Researcher: The target is an Ig-like domain-containing protein: MARLMVSWVYGAMEVTVPDPYTVVLPLQPVTLRCRYETTATTSPIVTWTYKSPCPGTGTGTSTGTGTTCPDTDRTVRIVAAKQGSAVTVGPFYQGRPITIVNEADLQLGPAAWGDGGSYVCSVASVEDLLGSSEATAELVVLG

The starting minibinder is: DAEERLLRAFARFSKREQRRILRALYRALVAIFQRRYIAKVRKFNRKNPGASRDDKRMIQRLFRQQLRQVIKQVRRELQAFLRAGDRLKRRQQ

Modeller: All structures and binding effects here are computed estimates, untested by experiment.

Researcher: If the binder carries L to Y at position 29 and N to F at position 48, does binding get stronger?

Modeller: No, it is predicted to weaken, so the starting design remains the reference, the best so far. In helix 2, binder Y29 hydrogen-bonds to target M5's backbone but trades packing against W8 for V9. Binder loop residue F48 reaches beyond target V76 to T49, K51 and V120. Neither change can be blamed alone.

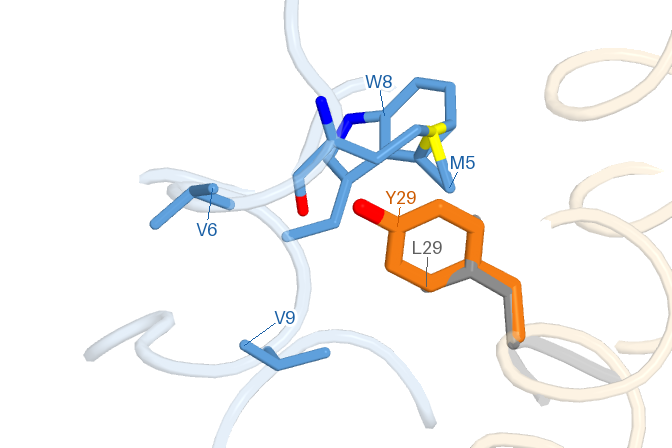
L to Y at position 29, with the old side chain gray, the new one orange, and target M5, W8 and V9 blue. Throughout, dashed lines are the polar contacts of just the one model drawn; the text counts only contacts that most of the models share.

Researcher: Following P to S at position 49 and F to Y at position 81, how does the variant compare?

Modeller: It is predicted to bind better and becomes the reference. In the binder's loop, S49 only grazes target D71 and T72, where proline packed. In helix 3, Y81 rests against target M1 as phenylalanine did. These contacts don't explain the gain.

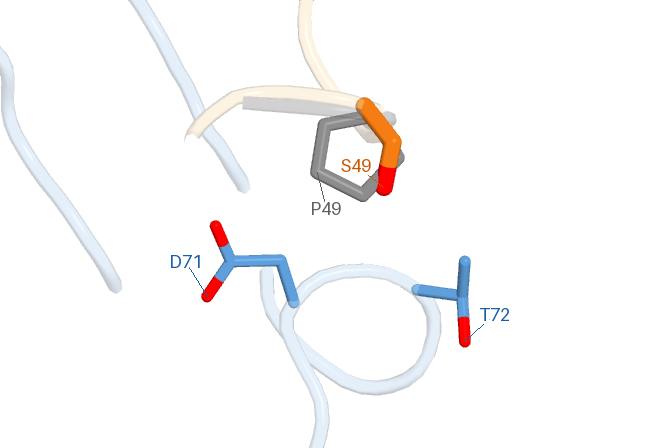
P to S at position 49, with target D71 and T72.

Researcher: Tell me whether A to S at position 51 with I to V at position 59 leaves binding better or worse.

Modeller: Neither; predicted binding is about equal, so the reference stays. Binder S51 keeps the loop's contact with target V76. The shorter V59 in helix 3 still reaches target I78 but loses T47, apparently at little cost.

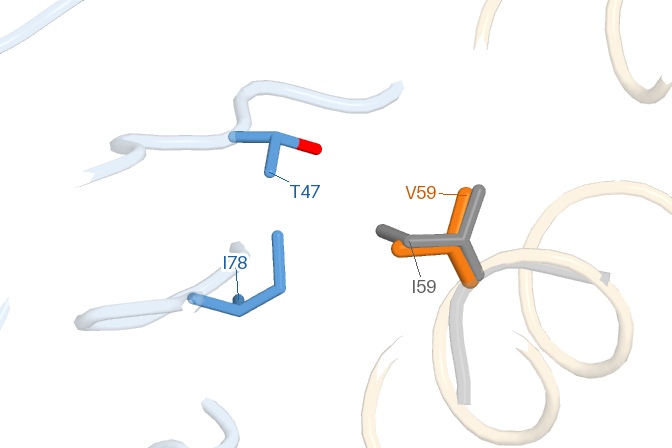
I to V at position 59, with target T47 and I78.

Researcher: Are F to E at position 33, S to R at position 49 and L to I at position 78 likely to strengthen binding?

Modeller: No, they are expected to weaken it. Binder F33 lies against target W8, V126 and E127, whereas glutamate only brushes V126. Replacing that ring with a negative charge near target E127 is a plausible cause, though binder R49 and I78 also lack lasting contacts.

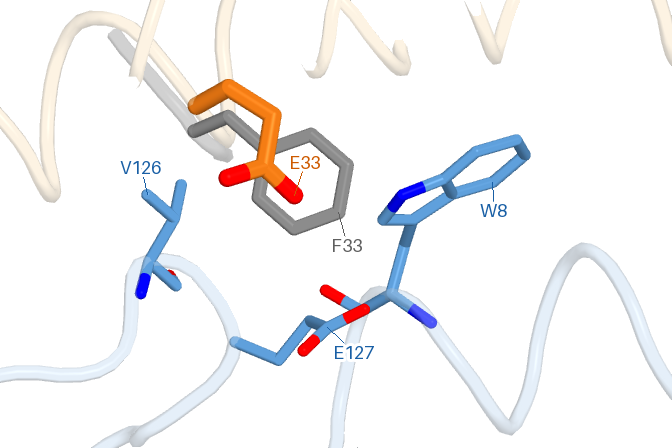
F to E at position 33, with target W8, V126 and E127.

Researcher: Should I worry about K to R at position 47, Q to T at position 66 and E to K at position 77?

Modeller: Yes, binding is predicted to worsen. Binder Q66 hydrogen-bonds to the target backbone at S43, A124 and V126. Threonine, perhaps too short to do so, bonds to target Q83 instead. Binder R47 preserves the salt bridge to target E134, but binder K77 loses target L4, which may also contribute.

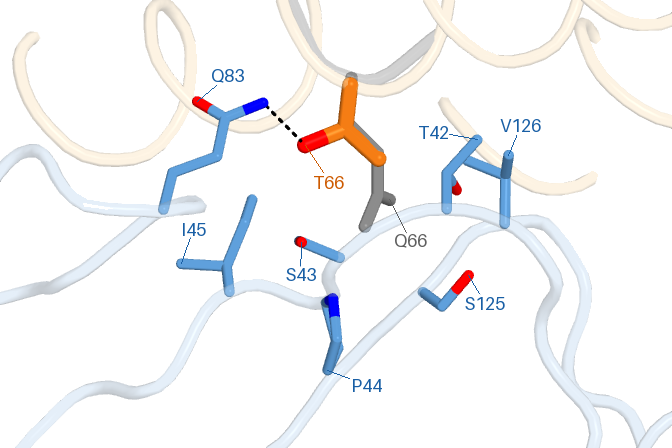
Q to T at position 66, with target S43, I45, Q83 and V126.

Researcher: With N to Y at position 48, V to Y at position 74 and L to V at position 78, would binding get stronger?

Modeller: No, modelled binding weakens instead. Binder Y48 packs more broadly but gives up a hydrogen bond to target K51. Binder Y74 and V78 both reach target L4, while binder E3 loses its bonds to target M1 and A2. The changes may disturb the fit around the target's N-terminus.

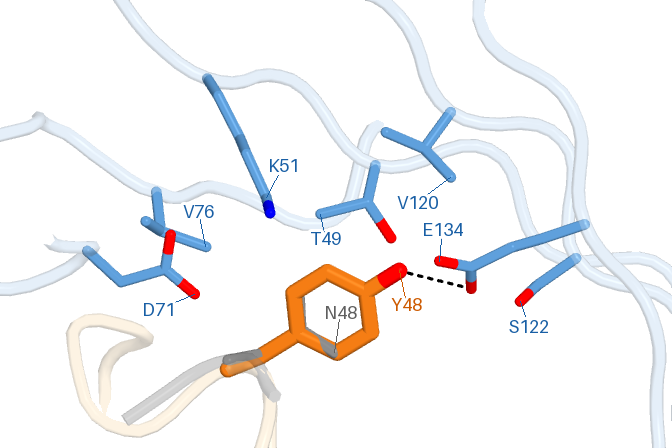
N to Y at position 48, with target T49, K51 and V76.

Researcher: After A to S at position 51 and I to E at position 59, how does binding compare with the reference?

Modeller: It is predicted to be comparable, and neither change is kept. Binder S51 again touches target V76, while binder E59 gives up target I78 and hydrogen-bonds to T47. A hydroxyl partner may be what lets this position tolerate a charge.

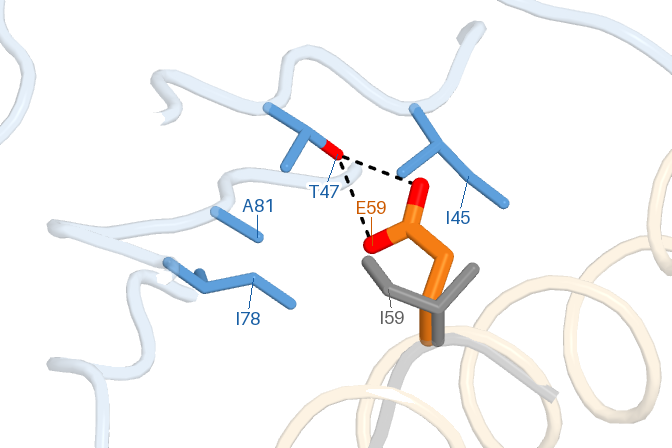
I to E at position 59, with target T47 and I78.

Researcher: Is binding better or worse with L to D at position 6, F to V at position 44 and V to T at position 70?

Modeller: Neither; it looks about equal in the prediction, so the reference holds. Binder position 6 hardly meets the target either way. Binder V44 loses target I78, while T70's hydroxyl adds hydrogen bonds to target T42 and E127. The loss and gain may cancel.

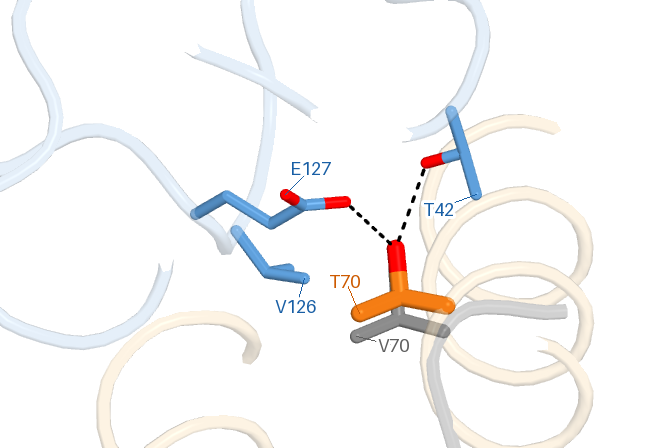
V to T at position 70, with target T42, V126 and E127.

Researcher: Is M to W at position 58 with Q to N at position 66 likely to strengthen binding?

Modeller: Yes, that is the prediction, and this becomes the reference. In helix 3, W58 keeps methionine's contacts with target I78, A81 and T88 and extends to A80 and G90, suggesting that a broad ring suits these small residues. Binder N66 retains an amide, now bonding to target T42, S125 and the V126 backbone. Either change could supply the gain.

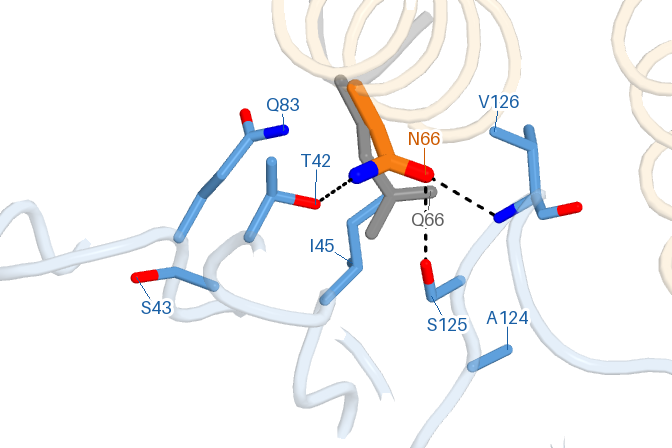
Q to N at position 66, with target T42, S125 and V126.

Researcher: Should I worry about D to E at position 55, F to H at position 63 and V to S at position 70?

Modeller: No, they are predicted to enhance binding, and all three enter the reference. Binder E55 keeps the bond to target I78's backbone, and its longer chain reaches P91 and F92. Binder H63 preserves ring packing against target I45 and A124. Binder S70 hydrogen-bonds to target T42 and E127, polar neighbours that may prefer a hydroxyl to valine. The individual contributions are unresolved.

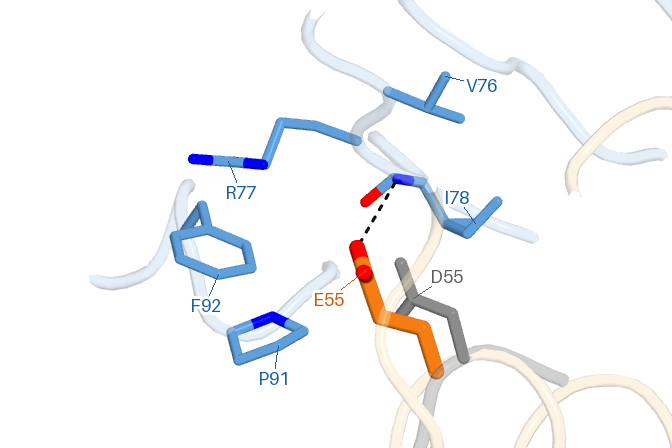
D to E at position 55, with target I78, P91 and F92.

Researcher: If the binder carries D to S at position 1 and K to R at position 72, does binding strengthen?

Modeller: No, computed binding stays about the same, and the reference is unchanged. Neither binder position has a persistent target contact before or after, which fits a neutral result.

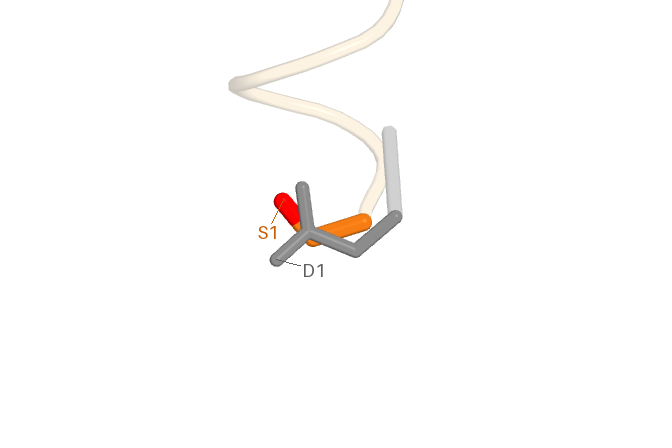
D to S at position 1, with no target residue near enough to draw.

Researcher: Following G to S at position 50 and E to K at position 55, how does the variant compare?

Modeller: It is predicted to bind far worse. Its placement on the target is too uncertain to read new contacts. Lysine's side chain cannot accept the hydrogen bond that binder E55 takes from target I78's backbone, which may matter. Losing glycine could also strain the binder's loop.

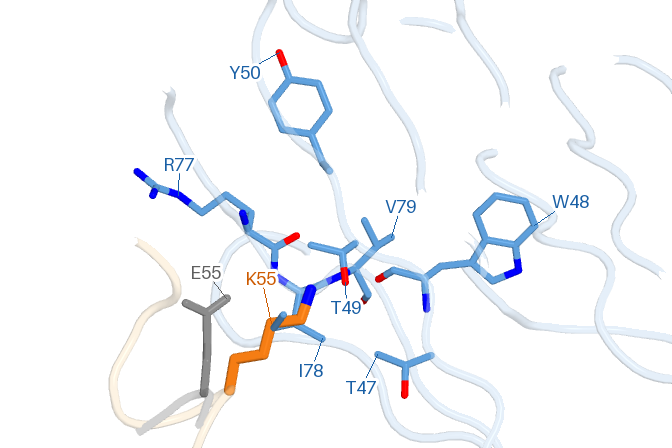
E to K at position 55, laid onto the reference's pose, with target R77, I78 and V79.

Researcher: Tell me whether R to Y at position 36 with G to W at position 50 leaves binding better or worse.

Modeller: Worse, by prediction. Binder R36 hydrogen-bonds to the backbones of target W8, V9 and V126, linking separate stretches of chain. Tyrosine lies along target V126 to L129 without those bonds. That loss may outweigh binder W50's packing against target T49 and V76 to I78, though replacing glycine may carry its own cost.

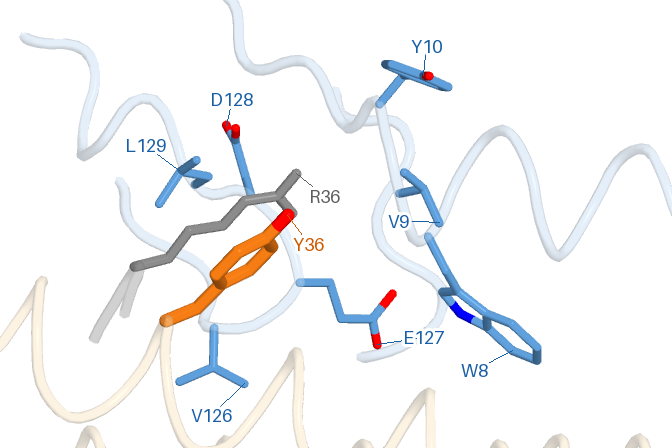
R to Y at position 36, with target W8, V9 and V126 to L129.

Researcher: Are Y to L at position 37, F to S at position 44 and L to F at position 62 likely to strengthen binding?

Modeller: No, they are predicted to weaken it greatly. Binder L37 settles against target V126, and binder F62 adds target A81, K82 and A86. However, binder S44 loses target T47 and I78, and binder E55 loses its bond to I78. Since valine at position 44 appears in a neutral variant, losing the ring may not be the whole explanation.

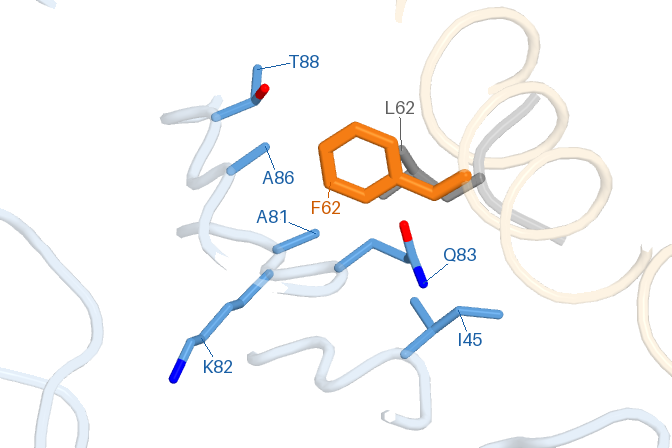
L to F at position 62, with target I45, A81, K82, Q83 and A86.

Researcher: Should I worry about F to Y at position 33, I to W at position 59 and E to D at position 77?

Modeller: Yes, predicted binding worsens sharply. Binder Y33 and D77 gain hydrogen bonds to target W8, and binder W59 to target T47. Yet position 59 loses target I78, position 77 loses target L4, and binder E3 loses its bonds to target M1 and A2. The new bonds may come with a poorer overall fit, but the contacts don't clearly explain so large a drop.

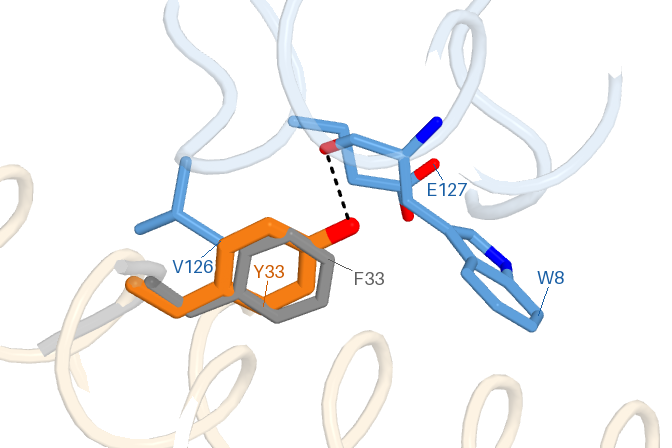
F to Y at position 33, with target W8, V126 and E127.

Researcher: With E to R at position 3 and R to K at position 36, would binding get stronger?

Modeller: No, it is expected to weaken. In helix 1, E3 bonds to the target backbone from M1 to R3, where a helix begins and a negative charge is generally welcome. Arginine there finds no stable partner. Binder K36 bonds to the backbones of target V9 and D128 but loses those of W8 and V126, perhaps because it lacks arginine's forked tip. Both changes could contribute.

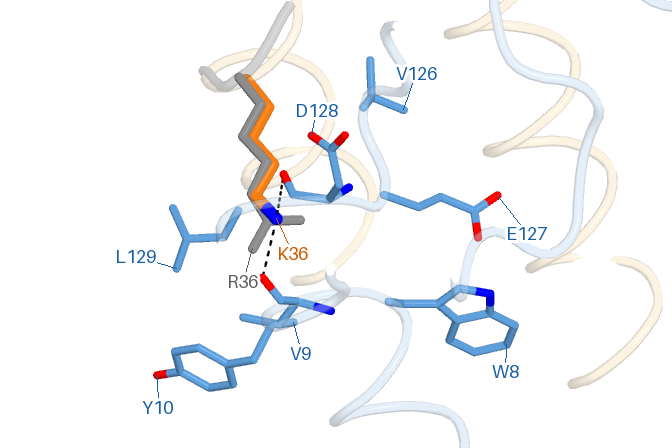
R to K at position 36, with target W8, V9, V126 and D128.

Researcher: Which design is best overall?

Modeller: The one carrying S49, E55, W58, H63, N66, S70 and Y81. It is predicted to bind far better than the start, with a confidently modelled interface: DAEERLLRAFARFSKREQRRILRALYRALVAIFQRRYIAKVRKFNRKNSGASRDEKRWIQRLHRQNLRQSIKQVRRELQAYLRAGDRLKRRQQ

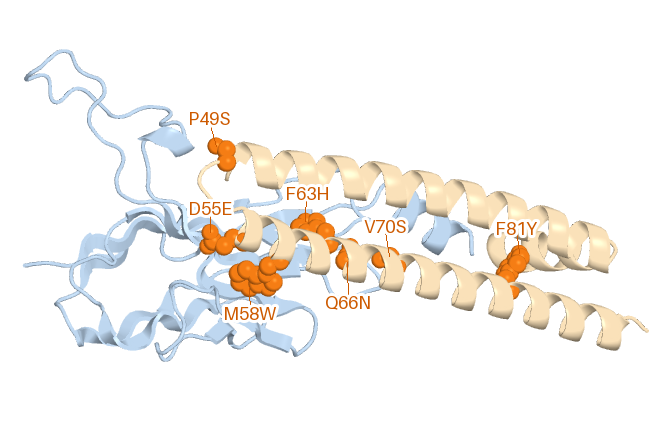
The final complex, with the target pale blue, the binder pale orange and side chains that differ from the start as orange spheres.

Researcher: What does this target want from a binder?

Modeller: The predictions favor side chains that hydrogen-bond to its exposed backbone: binder E3 at the target's N-terminus, binder R36 linking target W8 and V9 to V126, an acid at position 55 for target I78, and an amide at position 66, which in the final design bonds to target S43 and V126.

Around these, they favor hydrophobic packing: binder L29 and F33 against target W8, binder F44 against target I78, and binder W58 across target A80, A81 and T88. A ring at position 63 and a small hydroxyl at position 70 also fit, while position 59 tolerates valine or glutamate.

They disfavor variants with a positive charge at binder position 3 or 55, glutamate at 33, threonine at 66, aromatics at 48, or replacements for R36 or G50. The combinations of S44 with L37 and F62, and W59 with Y33 and D77, fare especially poorly. Because the changes come in groups, each single-position preference is an inference. Broadly, the predictions favor adding contacts while keeping the binder anchored to the target's backbone.